Nanobody substitutions against ribonuclease VapC

The target was the bacterial ribonuclease VapC.

Target sequence: MSEVVLDASALLAVFNGEPGSDRVIEALPEAVISAVNLAEVATKLQERGMPDDRIRANIEALELTVIPLEMGLAIDTGLLRAATRSAGLSLGDRACLALAGSLGATAVTTDRAWQDLDIGIAIELAR

Starting nanobody (numbered sequentially, without an antibody scheme): DVQLVESGGGLVQPGGSLRLSCAASESTFSSGWMAWYRQGPGEQRELVAVILSGGFTFYADSVKGRFTISRDNAKNMVYLLMSNLRPEDTAVYYCNRRNRPPWGQGTQVTVSS

This is the structural model for those sequences.
């Protein structure tokens, strides 16, 4: 299967049992995530009451390929602001997109705002 | 080391139940996650359920509320309890770690009246 890059919303859909979780679960064996998005996931799980040790254990059990935000990706993340401004994407959203672009991979999200982007990066809406 | 060995399949009427079992080697059963997959006639293999070593479970939408995945760490066993079976559940069922070799022979589930 082709590599996919998950944004935070996609991975959170799995933990929350939200629509689109099936698609994301199916992709998990091949999935890549930015360390920035993983930090967002951990934050959201804590905000919803999951104990810190459980958050760590559950994330580690997924055995995701986690990519640090090195200088090239960090610059690319910042430079995506202009093309994504109208969609209101966060820094984390842009980190996901920058990673997907660098790998030639599809970014998977539950956020409908990404559908209208024309930025040369493949985007899939997990339903 | 020991391969994946699925069992418990069979012929069952719609609405029926079956419990599938998977015996895994200790190395395959390891700390990450275990999953059940299925492949229907002429279809690609699809994910059915996942269980993490910590007990958290995920299910495909098509089986939510009807199937239950569980694990017995002491026996290196994974189970899939299937209830309210439908004809579309007909498939060969496989257990696997991350949709990667090695694959077992699978166990056939046929739901037909």
């Amino acid at each position: 299967m082709s590599e996919v890059v998950l944004d935070a919303s996609a991975l959170l859909a799995v933990f929350n049992g939200e629509p689109g979780s099936d698609r994301v679960i199916e992709a998990l064996p091949e999935a890549v995530i930015s360390a920035v998005n993983l930090a967002e996931v951990a934050t959201k799980l804590q905000e919803r009451g999951m104990p810190d040790d459980r958050i760590r254990a559950n994330i580690e059990a997924l055995e995701l390929t986690v990519i640090p935000l090195e200088m090239g990706l960090a610059i690319d993340t910042g430079l995506l602001r202009a093309a994504t401004r109208s969609a209101g994407l966060s820094l984390g959203d842009r980190a996901c997109l920058a990673l997907a672009g660098s790998l030639g991979a599809t970014a998977v999200t539950t956020d409908r705002a990404w559908q209208d982007l024309d930025i040369g990066i493949a985007i899939e809406l997990a339903r | 080391d020991v391969q994946l060995v699925e069992s418990g399949g069979g012929l069952v009427q719609p609405g029926g139940s079956l419990r599938l079992s998977c015996a895994a080697s200790e190395s395959t059963f390891s700390s990450g996650w275990m999953a059940w997959y299925r492949q229907g006639p002429g279809e690609q293999r699809e994910l059915v359920a996942v269980i993490l070593s910590g007990g958290f479970t995920f299910y495909a939408d098509s089986v939510k509320g009807r199937f239950t995945i569980s694990r017995d760490n002491a026996k290196n066993m994974v189970y899939l309890l299937m209830s309210n079976l439908r004809p579309e559940d007909t498939a060969v069922y496989y257990c696997n770690r991350r949709n990667r070799p090695p694959w077992g022979q699978g166990t056939q589930v046929t739901v037909s009246s």

All structures and binding effects described here were computed, and none was measured.

Step 1. In simulations of the complex, the binder's F58->W variant bound more favorably than the starting design. F58, in CDR2, had rested against target I25. Tryptophan kept that contact, extended along the helix to target S21 and D22, and hydrogen bonded to S21, while binder W33 also gained contact with I25. The larger ring probably suited this partly polar surface because it offers both a broad face and a hydrogen bond donor. This variant became the reference, the design on which further substitutions were made and against which they were judged.

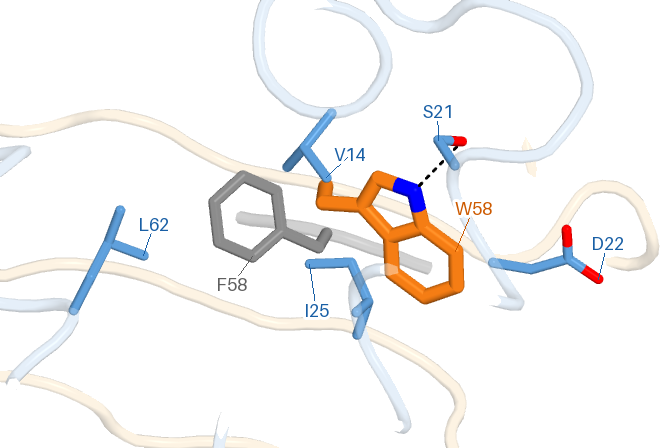
F58->W with target V14, S21, D22, I25 and L62, showing the old side chain in gray, the new one in orange and target residues in blue. Each close-up shows one of several predicted models, with close polar atoms joined by dashes; only those that persist from model to model count as bonds in the text.

Step 2. Swapping in S31->G and F56->V left a much weaker predicted binder. S31 in CDR1 had only grazed target A61 and E63, whereas F56 in CDR2 had lain against target V14 and F15 and made a backbone hydrogen bond to target N58. The variant could not be placed reliably on the target. Losing the aromatic ring was a plausible cause, but this step did not separate the substitutions.

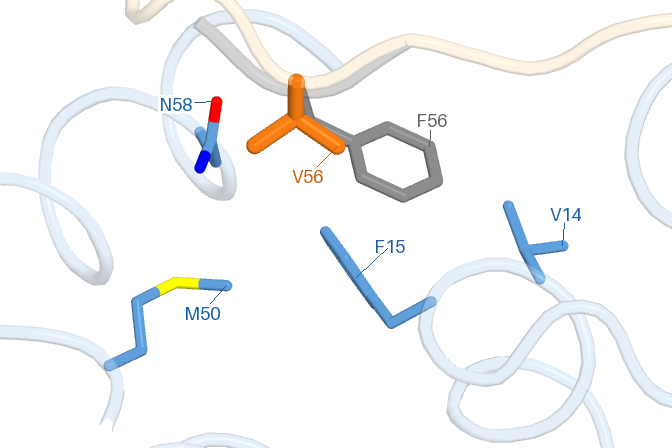
F56->V, overlaid on the reference pose, with target V14, F15, M50 and N58.

Step 3. When G32->S and W58->Y were made, predicted recognition of the target deteriorated sharply. G32 in CDR1 had made only marginal contact with target A61, while W58 had covered target S21, D22 and I25. No dependable complex emerged. Tyrosine may have lacked the reach of tryptophan, or serine may have disturbed CDR1.

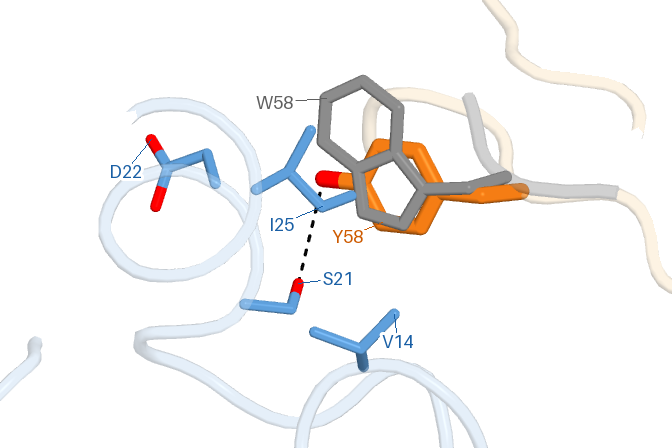
W58->Y with target V14, S21, D22 and I25.

Step 4. With S31->G and V50->S, modelled target engagement was greatly reduced relative to the reference. S31 had brushed target A61 and E63, and V50 in CDR2 had brushed target I25. Such light contacts did not explain why the variant found no well-defined binding position.

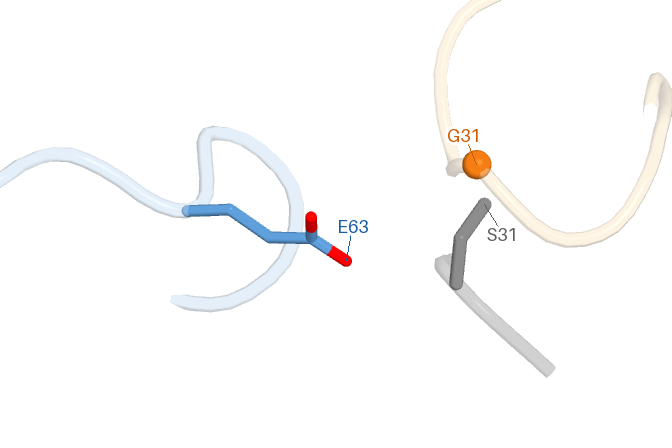
S31->G with target E63.

Step 5. The computed effect of G55->R with F56->S on binding was strongly unfavorable. Both CDR2 residues had made backbone hydrogen bonds to target N58, and F56 had also covered target V14 and F15. The variant's placement was uncertain. Serine offers little to a hydrophobic patch, and arginine could have strained the glycine-rich turn, so either might have contributed.

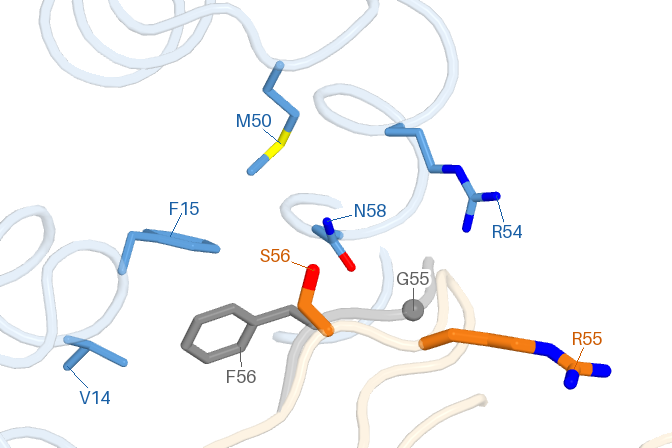
G55->R and F56->S, overlaid on the reference pose, with target V14, F15, M50, R54 and N58.

Step 6. The verdict on W58->M was that predicted binding worsened greatly. W58 had spanned target S21, D22 and I25, and with methionine the binder had no trustworthy orientation. Methionine is hydrophobic but lacks both the flat ring and the NH group available to S21, which suggested that hydrophobicity alone was insufficient here.

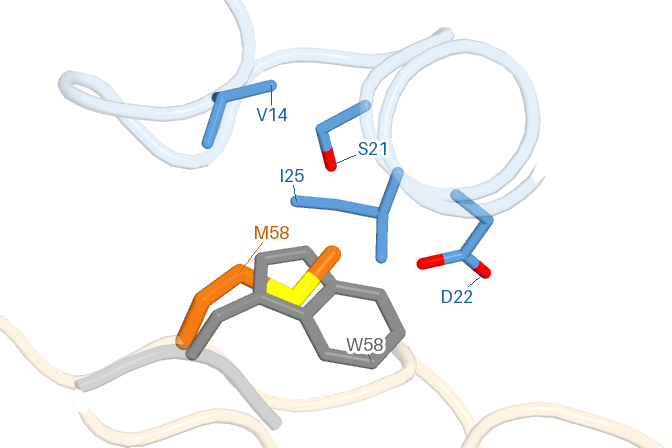
W58->M with target V14, S21, D22 and I25.

Step 7. In simulations, the F56->M variant bound far less favorably than the reference. The phenyl ring had sat against target V14 and F15, and no convincing arrangement was found without it. A flexible chain was probably a poor replacement for a rigid ring beside the target's own phenylalanine.

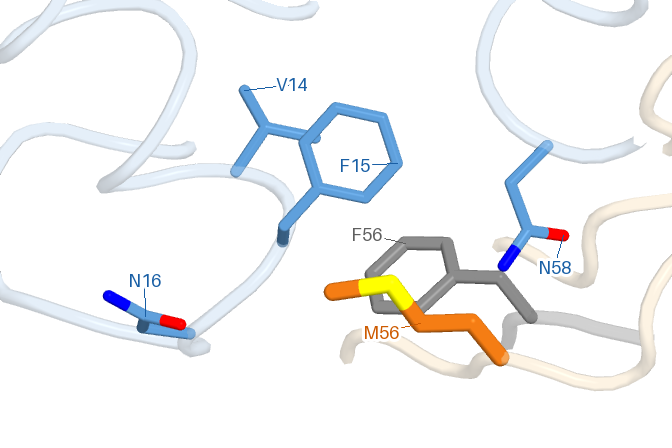
F56->M with target V14, F15, N16 and N58.

Step 8. Introducing F56->Y made the nanobody a much weaker binder in the prediction. Tyrosine retained the ring that had met target V14 and F15, yet the complex could not be modelled with confidence. Aromatic character was apparently not enough. The added hydroxyl may have been too bulky or too polar for this site.

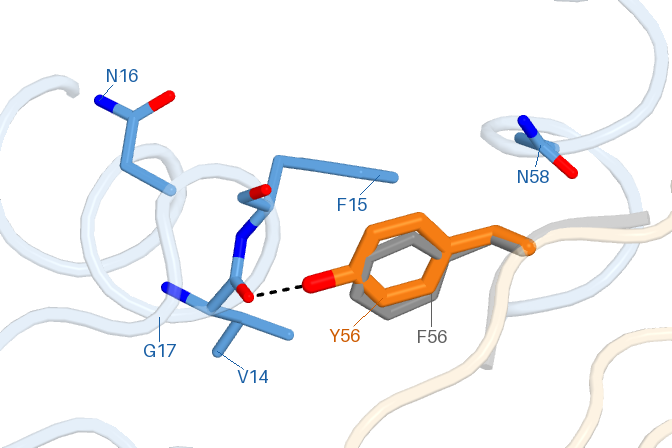
F56->Y with target V14, F15, N16, G17 and N58.

Step 9. Once F56->V was made on its own, computed recognition deteriorated severely. The binder again lacked a settled position, perhaps because the short, branched valine could not reach target V14 and F15 as phenylalanine had. This substitution was therefore sufficient for a loss like that in step 2, although the effect of S31->G remained unknown.

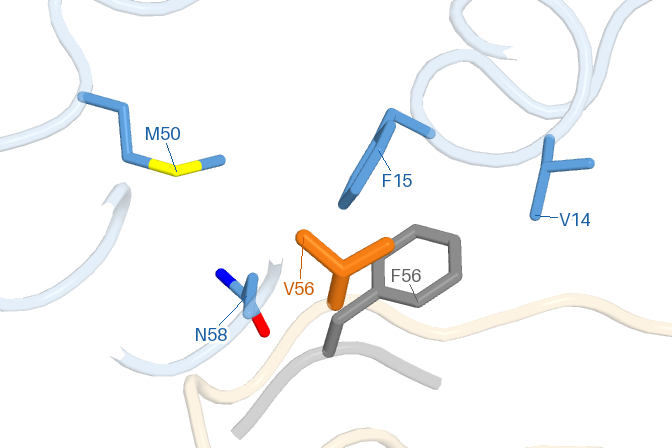
F56->V with target V14, F15, M50 and N58.

Step 10. With W33->M, predicted target engagement was greatly improved relative to the reference. W33 in CDR1 had contacted target I25, L28 and L62, and methionine retained only L28. Elsewhere, however, binder L52 gained packing against target F15, and binder R100 in CDR3 formed a salt bridge with target E30. The slimmer, more adaptable side chain may have let the surrounding loops settle onto the target. This variant, carrying W58 and M33, became the reference.

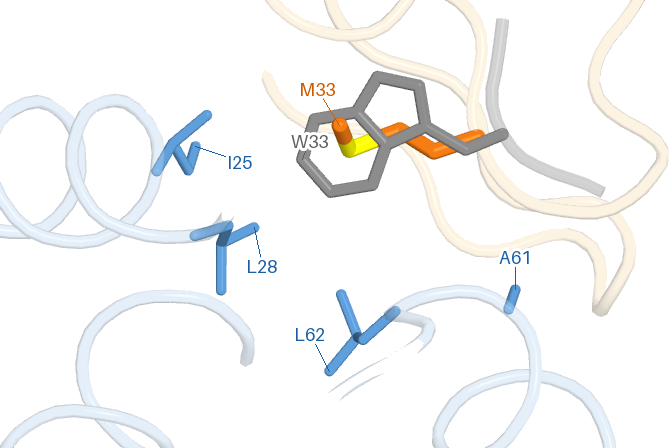
W33->M with target I25, L28, A61 and L62.

Step 11. Together, G32->Q and S53->H had a strongly unfavorable effect on modelled binding. G32 had lightly touched target A61 and E63, and S53 in CDR2 had done the same with target A57 and A61. The variant gave no reliable binding geometry. Both substitutions added bulk near a target helix, so crowding was a possible cause, though neither could be singled out.

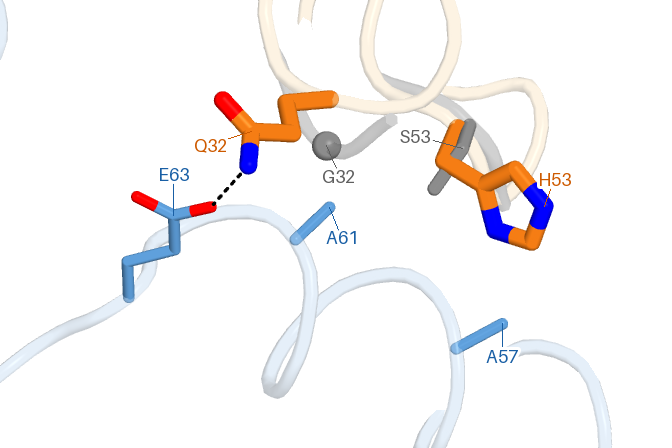
G32->Q and S53->H with target A57, A61 and E63.

Step 12. For F56->L with R97->N, the computed verdict was much worse binding. Leucine removed the ring that had faced target V14 and F15, and asparagine removed the charge through which R97 in CDR3 had paired with target E63. How the variant would sit was left unresolved. The loss could have come from poorer packing, the missing salt bridge or both.

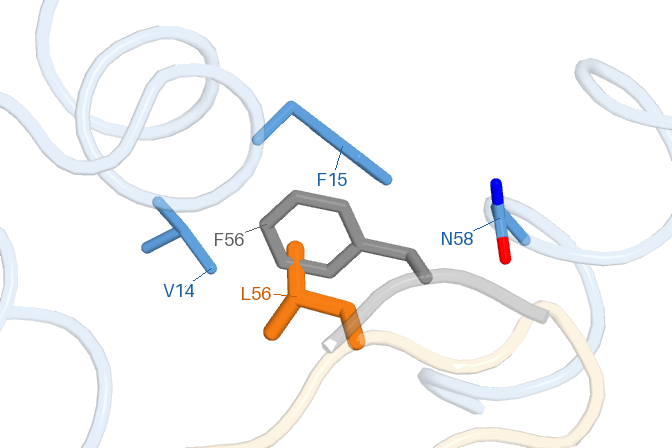
F56->L with target V14, F15 and N58.

Step 13. The variant carrying G55->R and F56->W bound far less favorably than the reference in simulations. Tryptophan lay against target F15 and hydrogen bonded to its backbone, but lost the packing on target V14. Arginine only skimmed target R54 and N58, and the backbone hydrogen bonds from both binder positions to N58 disappeared. The larger residues seemed to have displaced the turn, at a cost the new hydrogen bond did not repay.

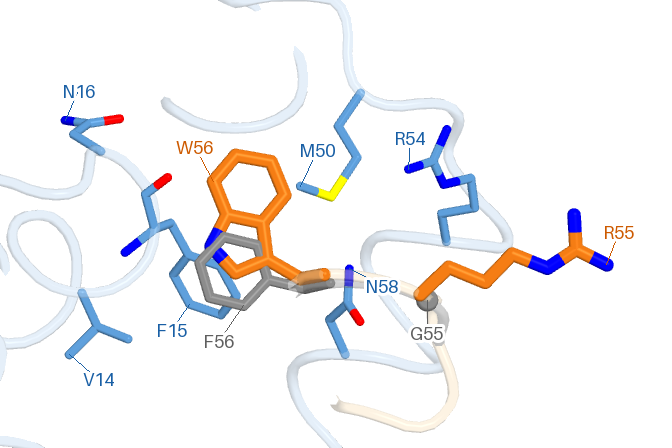
G55->R and F56->W with target V14, F15, N16, M50, R54 and N58.

Step 14. Swapping in G32->S alone left a weaker predicted binder. Serine made the same glancing contacts with target A61 and E63 as glycine had, so the contacts did not account for the decline. Glycine may have allowed a CDR1 backbone shape less accessible to other residues.

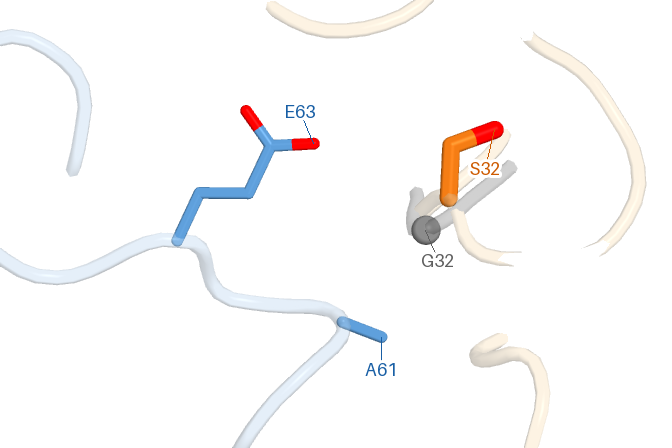
G32->S with target A61 and E63.

Step 15. When S30->K and N99->G were made, predicted recognition of the target improved. S30 in CDR1 had hydrogen bonded to target E63, whereas lysine made no lasting contact. Position 99 in CDR3 had no persistent contact before or after, but its neighbor R100 gained a hydrogen bond to the backbone of target E26. Glycine might have let CDR3 adjust, or lysine might have complemented the acidic target from a distance. Their shares could not be separated, and both were carried into the new reference.

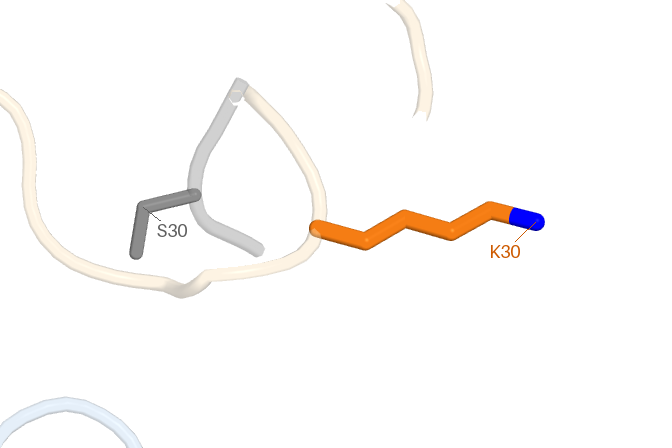
S30->K, with the previous binder overlaid on the new pose and no target residue near enough to be drawn.

Step 16. The expected effect of S31->V with G54->L on binding was highly unfavorable. S31 had scarcely reached target A61 and E63, but G54 in CDR2 had made backbone hydrogen bonds to target R54 and N58. No credible placement was obtained. Leucine may not have fitted where the binder's backbone ran so close to the helix, although a contribution from valine was not excluded.

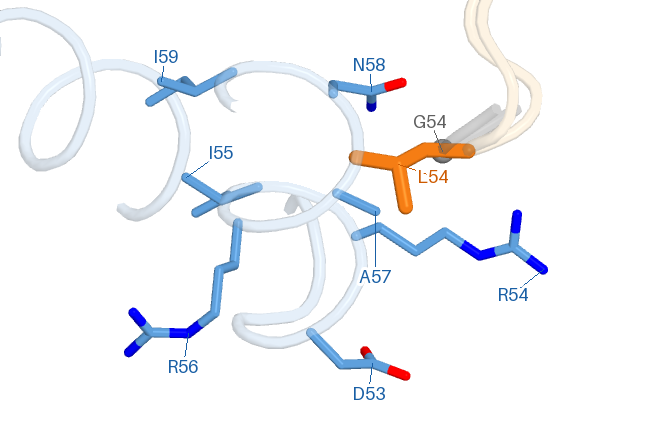
G54->L, overlaid on the reference pose, with target D53, R54, I55, R56, A57, N58 and I59.

Step 17. The verdict on G54->Y was a large worsening of predicted binding. Glycine had held the CDR2 backbone against target R54 and N58, and with tyrosine the binding mode became uncertain. This single substitution supported the inference that a bulky side chain at binder position 54 either collided with the helix or distorted the turn.

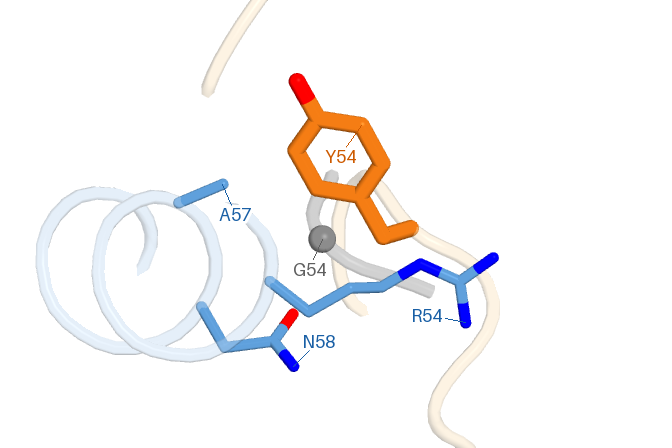
G54->Y with target R54, A57 and N58.

The best design was the reference from step 15, which carried S30->K, W33->M, F58->W and N99->G. It was predicted to bind far better than the starting nanobody, and its interface was modelled with confidence.

Final sequence: DVQLVESGGGLVQPGGSLRLSCAASESTFKSGMMAWYRQGPGEQRELVAVILSGGFTWYADSVKGRFTISRDNAKNMVYLLMSNLRPEDTAVYYCNRRGRPPWGQGTQVTVSS

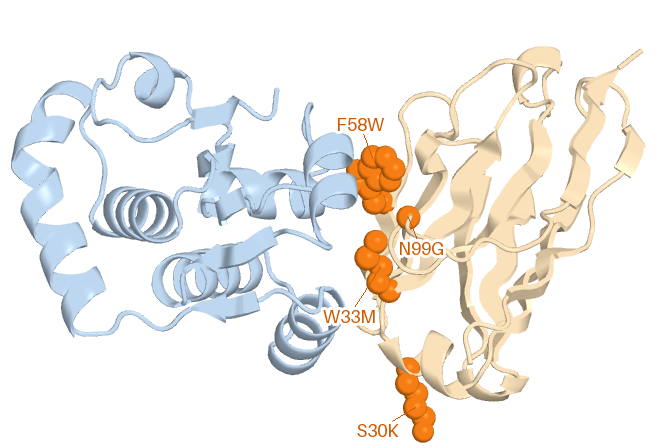
The whole final complex, with the target in pale blue, the binder in pale orange and side chains that differ from the start as orange spheres.

Against this target, the predictions favored a closely fitted hydrophobic center. Binder position 56 did best with phenylalanine against target V14 and F15, and position 58 with tryptophan along target S21, D22 and I25. At position 33, methionine against target L28 was much preferred to tryptophan. Binder L47 and V50 on target I25, and binder L52 on target F15, N58, A61 and L62, completed this surface.

Around that center, the favored design used binder G54 and G55 for backbone hydrogen bonds to target N58, with G54 also reaching target R54. Its CDR3 arginines met acidic loop residues, R97 and R98 pairing with target E63 and R100 with target E30. R98 and R100 also bonded to the target's backbone, although none of these arginines was varied alone. Binder K30 and G99 were favored as a pair, without steady contacts of their own.

The predictions argued against methionine, valine or tyrosine at binder position 56, methionine at 58, bulk at 54 and serine at 32. Substitutions at 31, 50, 53, 55 and 97, and serine, leucine or tryptophan at 56, were tried only in pairs, all of which fared poorly, so the case against each was less certain.